Designing a minibinder against a cyanophage beta-barrel protein

A surface made largely of glycines, valines and aromatic rings offers few side chains for hydrogen bonding, so a binder faces the problem of fitting a mostly nonpolar shape. Here that surface belongs to a cyanophage outer membrane protein-like beta-barrel domain-containing protein, and spans several strands and an N-terminal helix. The binder has 72 residues in two helices. All structures and binding outcomes here are computed predictions, not measurements.

Target sequence: MIKVLAVAVSGVLAGSAAWAGPYVNVENNAGYSGGDYLGATTDFHVGFEGAQDVYSYYVQGGPAYSSPQGEDGEFELSGKIGGNVQATDQFGVYGELSFITADEDPSVGSKIGVKYSF

Starting binder: NLEEQLKQAEEIIEQTIKEIEELIKEMKENPDDSEEEKKMKKLELMVLLTALIVFKIARIIILILLEIQENQ

Predicted complex (target, then binder):
Amino acid sequence: MIKVLAVAVSGVLAGSAAWAGPYVNVENNAGYSGGDYLGATTDFHVGFEGAQDVYSYYVQGGPAYSSPQGEDGEFELSGKIGGNVQATDQFGVYGELSFITADEDPSVGSKIGVKYSF
Amino acid sequence: NLEEQLKQAEEIIEQTIKEIEELIKEMKENPDDSEEEKKMKKLELMVLLTALIVFKIARIIILILLEIQENQ
Repeated sequence: MIKVLAVAVSGVLAGSAAWAGPYVNVENNAGYSGGDYLGATTDFHVGFEGAQDVYSYYVQGGPAYSSPQGEDGEFELSGKIGGNVQATDQFGVYGELSFITADEDPSVGSKIGVKYSF
Repeated sequence: NLEEQLKQAEEIIEQTIKEIEELIKEMKENPDDSEEEKKMKKLELMVLLTALIVFKIARIIILILLEIQENQ
């Protein structure tokens, strides 16, 4: 999967010169409870990000390998969209919406947070 | 600036479409590719189609931010 991602993105970037914005993201998210492994998801995403003044944003998506503990892993489709508003030099607000497909209904997640920097 | 980000998104979308068209043509012109090669090209096509959607959504986000900026 990583090689396919690299080939596809390299072709697009080579033809479009070296601009900021597009990226590749490979991320593993594993879960544990009391030292017990619950499973993991590995995302293989293409994304685009940017910023202007106090705003920043990102959008990414692609295949995700979902491996619940004790089950065979399966490829799903996942994605996320998010951003940040830096309201002052010290205070930022951020959020994200995400999804991952499943056999019946997709899982959808959201987060919102604030960060104060001294 | 947002106008440059919009230009970048539009160029990446255009190039992504070109890569998809070239890949589809290559797949049609090489029916004797090995099974491994055919599988890899199908996966590449899926990645490119997903990327196109991502870049089009990014363009929409940039357009919304430009509209907000212009109405201030």

Each mutant is compared with the parent sequence, meaning the best design so far.

In the binder's first helix, Ile12 rests on target Pro22 and Thr16 on target Val12. Does Ile12Leu with Thr16Ser give better predicted affinity than the parent sequence has? No, about equal, and neither is kept. Leu12 reaches target Val7, Gly11, Pro22 and Phe48, while Ser16 only grazes Val7. Wider contact alone does not guarantee improvement.

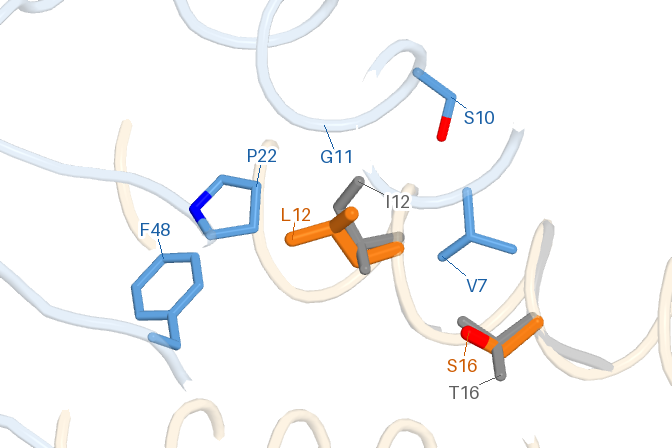
Ile12Leu and Thr16Ser near target Val7, Gly11, Pro22 and Phe48, with old side chains gray, new ones orange and target residues blue. Each close-up shows one of several predicted models, with close polar atoms joined by dashes; the discussion ignores those that don't recur across predictions.

In the second helix, Met40 touches target Val4, and Ile61 lies against target Tyr57, Val59 and Ile81. Does Met40Leu with Ile61Ser impair binding? Yes, predicted binding is severely impaired. Leu40 has no lasting contact, and Ser61 hardly reaches Val59 and Ile81. Serine probably covers this nonpolar patch poorly, though either substitution could contribute.

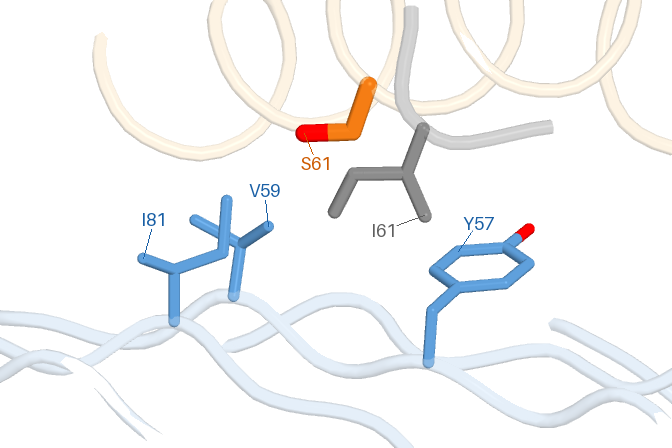
Ile61Ser beside target Tyr57, Val59 and Ile81.

Binder Leu2 lies against target Gln52 and makes a backbone hydrogen bond to it. Does the Leu2Val mutant lose or gain affinity? It is predicted to lose a great deal. The binder can no longer be placed reliably, so contacts offer no explanation.

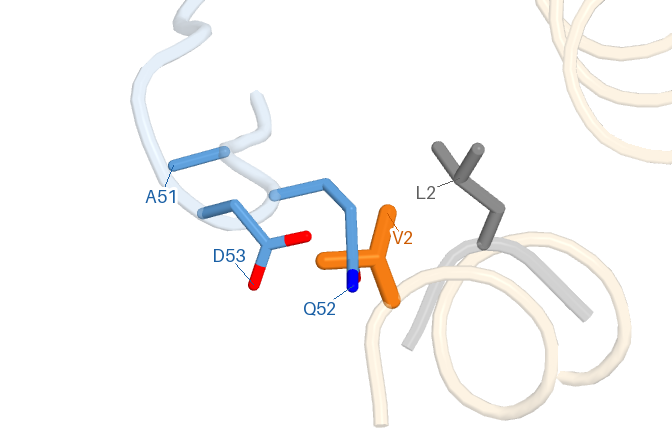
Leu2Val beside target Ala51, Gln52 and Asp53.

Leu43, in the second helix, touches target Val4. Would Leu43Gly be a gain or a loss for binding? A large predicted loss, with no dependable bound structure. Glycine removes the nonpolar side chain and may also loosen the helix.

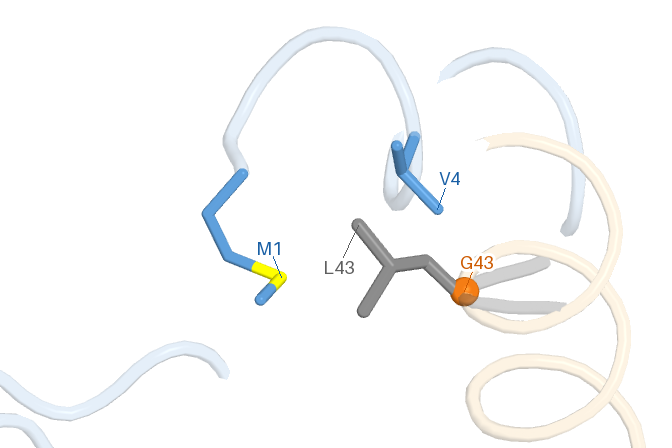
Leu43Gly near target Met1 and Val4.

Binder Gln5 hydrogen bonds to target Tyr57 and the backbone of Ala51. Does Gln5His compromise binding? Yes, modelled binding is badly compromised, and the binder's placement becomes uncertain. A shorter, stiffer histidine probably cannot reproduce both bonds.

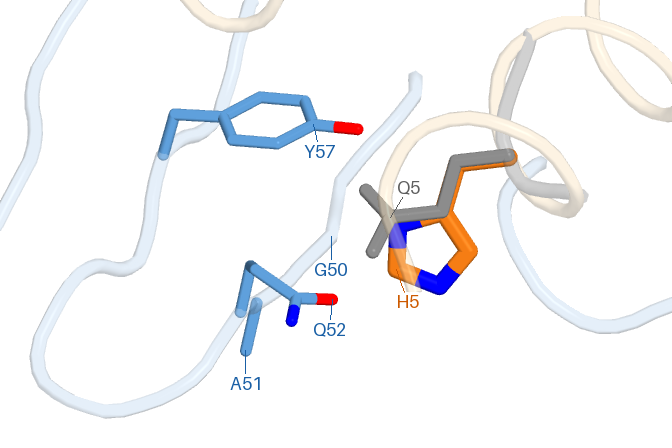
Gln5His beside target Ala51 and Tyr57.

Binder Ile12 and Leu43 touch target Pro22 and Val4, respectively. Does Ile12Leu with Leu43Phe give better affinity than the parent sequence has? Yes, predicted affinity improves, and this mutant becomes the parent sequence. Leu12 again meets target Val7, Gly11, Pro22 and Phe48, while Phe43 settles against Met1, Pro63 and Phe75. Binder Val47 and Thr50 pick up target Pro63 and Gly61, respectively. An aromatic ring plausibly suits proline and phenylalanine neighbors, but this pair cannot apportion the credit.

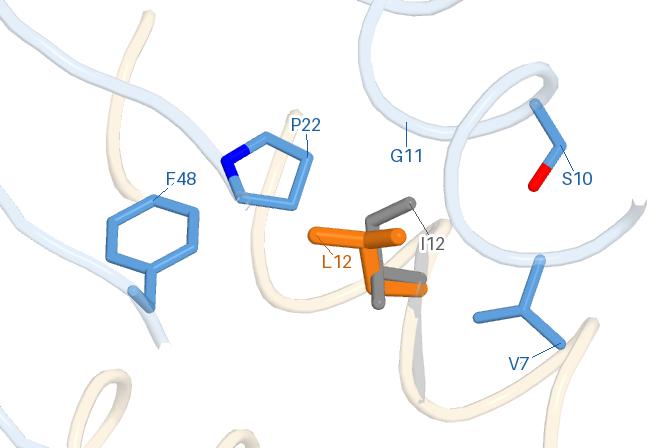
Ile12Leu among target Val7, Gly11, Pro22 and Phe48.

In the new parent sequence, first-helix Glu19 and Glu22 form salt bridges with target Lys3, and Glu19 also touches Val7. Does Glu19Arg with Glu22Leu impair binding? No, predicted binding is left about intact, though the pair is not adopted. Neither new residue keeps a steady contact, suggesting that these salt bridges add little.

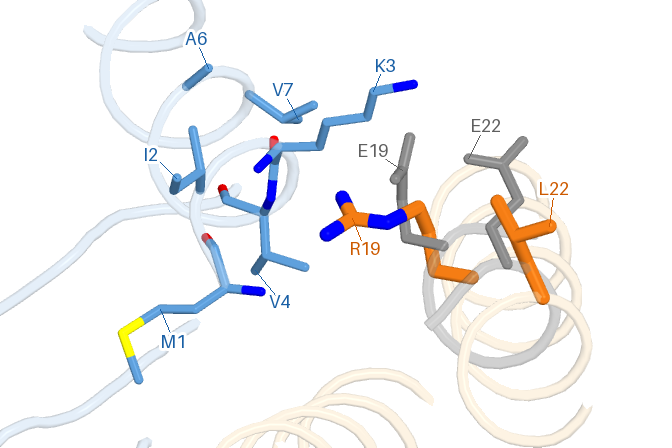
Glu19Arg and Glu22Leu near target Lys3 and Val7.

Binder Gln5 retains its hydrogen bonds and touches target Ala20, while Gln15 lies on target Val7 and Ser10. Does a mutant with Gln5Val and Gln15His lose or gain affinity? Computed affinity falls sharply. Val5 touches target Ala20 and Phe48 but lacks the hydrogen bonds, and His15 keeps only Val7. Binder Gln8 and Ala9 also lose target Phe48. Together with Gln5His, this points to a need for the Gln5 amide, although His15 may share the blame.

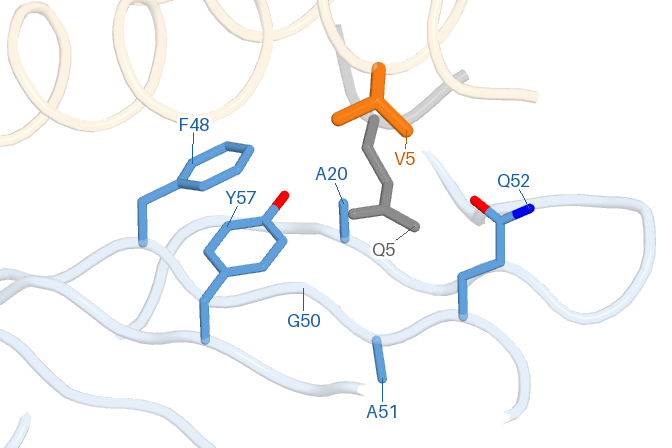
Gln5Val near target Ala20, Phe48, Ala51 and Tyr57.

Binder Phe43 sits against target Met1, Pro63 and Phe75. Would Phe43Val be a gain or a loss for binding? A predicted loss. Val43 merely brushes Met1, and binder Val47 loses Pro63. Valine seems too short to span this patch.

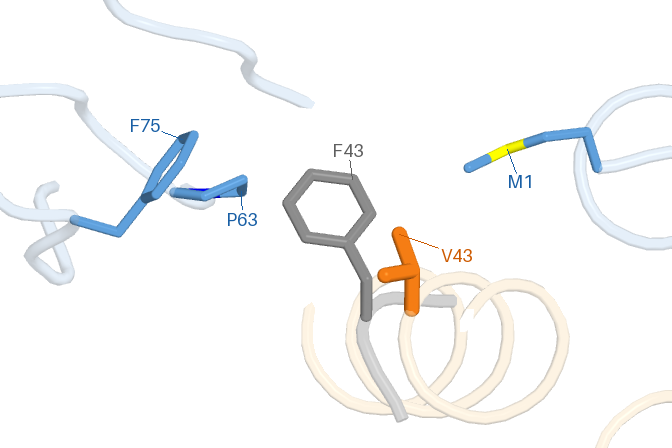
Phe43Val beside target Met1, Pro63 and Phe75.

Glu4, near the binder's N-terminus, only grazes target Ala17. Does Glu4Arg compromise binding? No, modelled binding is about the same, and the parent sequence stays. Arg4 is just as peripheral, which probably explains why reversing the charge matters little.

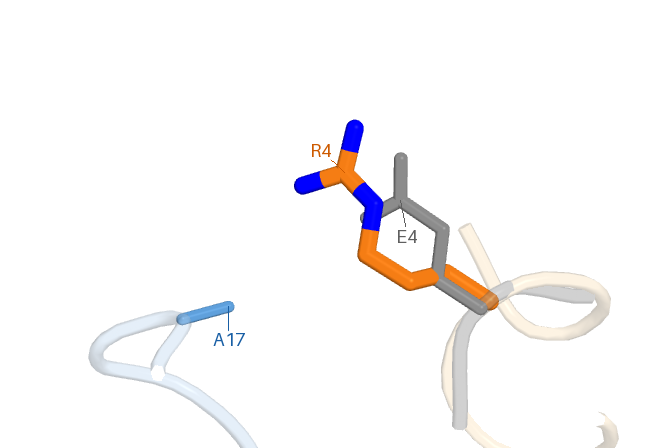
Glu4Arg near target Ala17.

Binder Thr16 now lightly touches target Val7. Does Thr16Leu give better affinity than the parent sequence has? No, predicted affinity is poorer. Leu16 makes fuller contact with Val7, but binder Leu12 loses target Gly11, and binder Leu23 and Glu26 lose target Lys3. The added bulk may push the target helix away.

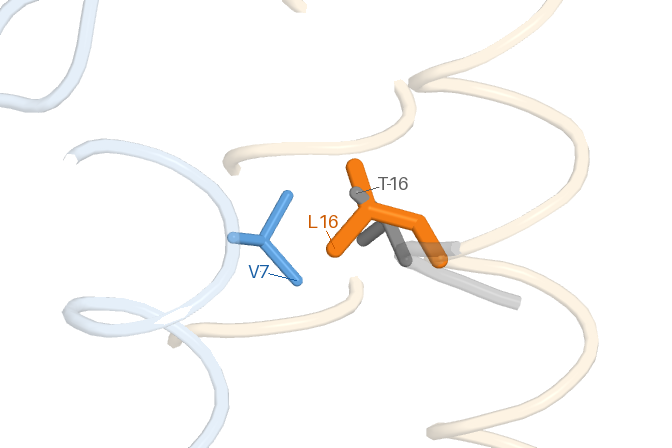
Thr16Leu beside target Val7.

First-helix Glu26 forms a salt bridge with target Lys3, and second-helix Leu48 rests on target Lys3 and Val4. Does Glu26Trp with Leu48Gly impair binding? Yes, predicted binding is impaired. Neither replacement holds a contact, and the salt bridge from binder Glu19 also disappears. The grip on the target helix probably loosens, through either substitution or both.

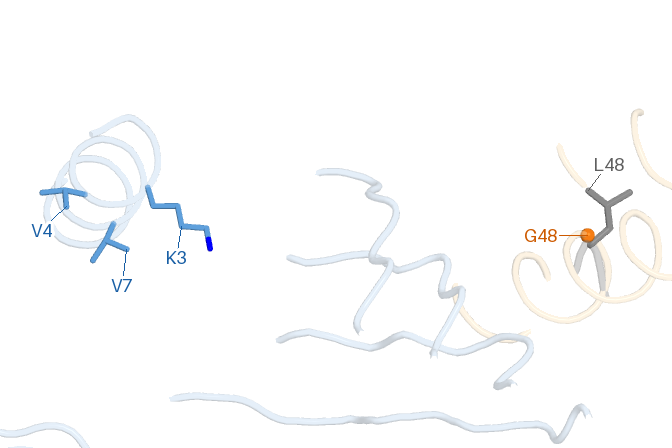
Leu48Gly near target Lys3, Val4 and Val7.

Binder Phe43 meets target Met1, Pro63 and Phe75, while binder Phe55 lies among target Val7, Pro22, Val46 and Phe48. Does a mutant with Phe43Tyr and Phe55Leu lose or gain affinity? It is predicted to lose heavily, and no trustworthy complex emerges. The added hydroxyl may suit its nonpolar surroundings poorly, or leucine may underfill the space between the target's helix and strands.

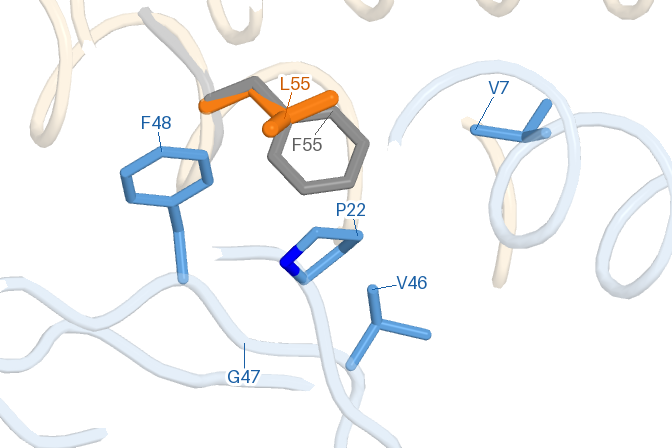
Phe55Leu among target Val7, Pro22, Val46 and Phe48.

Binder Gln15 touches target Val7 and Ser10, and Phe43 still covers target Met1, Pro63 and Phe75. Would Gln15Glu with Phe43Leu be a gain or a loss? A loss in computed binding. Glu15 keeps both neighbors, whereas Leu43 retains only Met1 and binder Val47 again loses Pro63. The resemblance to Phe43Val implicates the missing ring, without excluding an effect of the new charge.

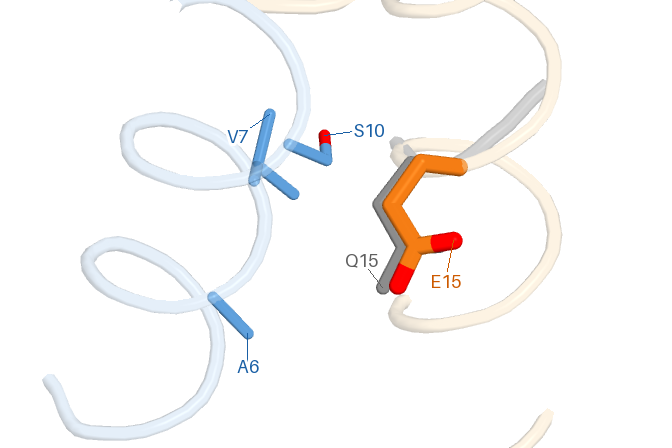
Gln15Glu beside target Ala6, Val7 and Ser10.

Thr50, in the second helix, lies over Gly61 and Gly62 of a target strand. Does Thr50Ser compromise binding? It does not; predicted binding strengthens, and this mutant becomes the parent sequence. Ser50 skims target Gly61, Gly62, Pro63 and Leu77, and binder Phe43 gains target Phe44. Dropping a methyl group may let the helix settle better over the flat glycine patch.

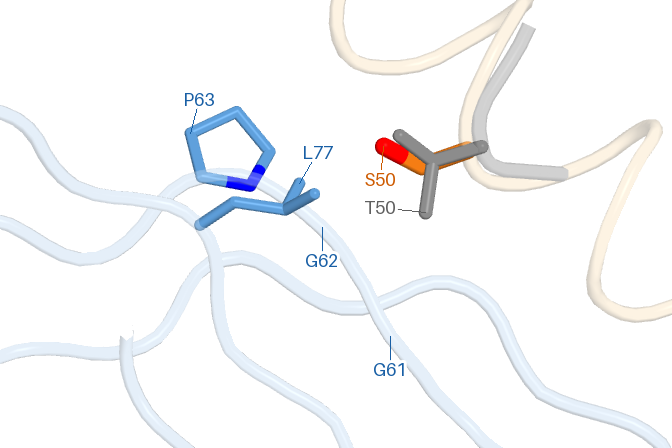
Thr50Ser over target Gly61, Gly62, Pro63 and Leu77.

In this parent sequence, Thr16 rests on target Val7. Does Thr16Ser give better affinity? No, predicted affinity is about equal, so threonine stays. Ser16 has no steady contact, binder Gln15 and Glu19 lose Val7, and binder Leu12 loses target Gly11. These contacts appear dispensable here.

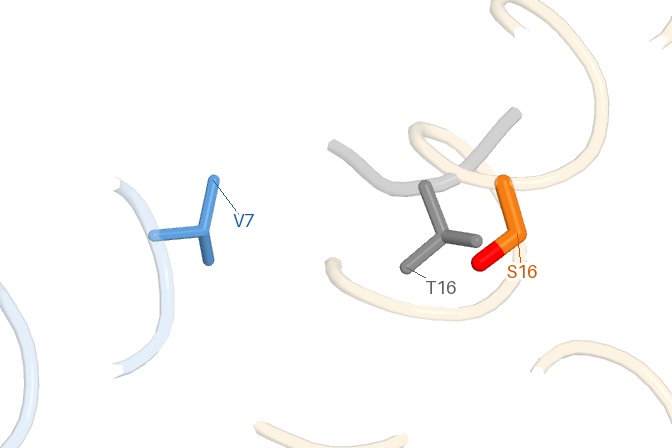
Thr16Ser beside target Val7.

The best design overall carries Ile12Leu, Leu43Phe and Thr50Ser. It is predicted to bind far better than the starting binder, and its interface is modelled with confidence.

Final binder: NLEEQLKQAEELIEQTIKEIEELIKEMKENPDDSEEEKKMKKFELMVLLSALIVFKIARIIILILLEIQENQ

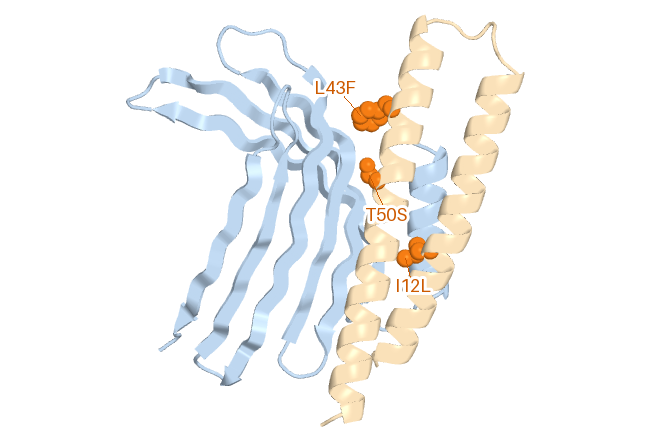
The final complex, with the target pale blue, the binder pale orange and the side chains of Leu12, Phe43 and Ser50 as orange spheres.

The predictions favor a nonpolar binder face with a polar anchor at one end. That anchor is Gln5, bonded to target Ala51 and Tyr57. Position 43 does best with phenylalanine, reaching target Met1, Phe44, Pro63 and Phe75, and position 50 with a small serine over the target's glycines. Leu12, Leu48, Phe55 and Ile61 supply bulky hydrophobic contact, though the evidence for each comes only from paired substitutions. Leu2 is worth keeping, for reasons that remain unclear.

The predictions tolerate charge changes at binder position 4 and at positions 19 and 22 together. They argue against replacing Gln5, shrinking the large nonpolar side chains of the second helix, or putting a residue as bulky as leucine at position 16, where threonine or serine suffices.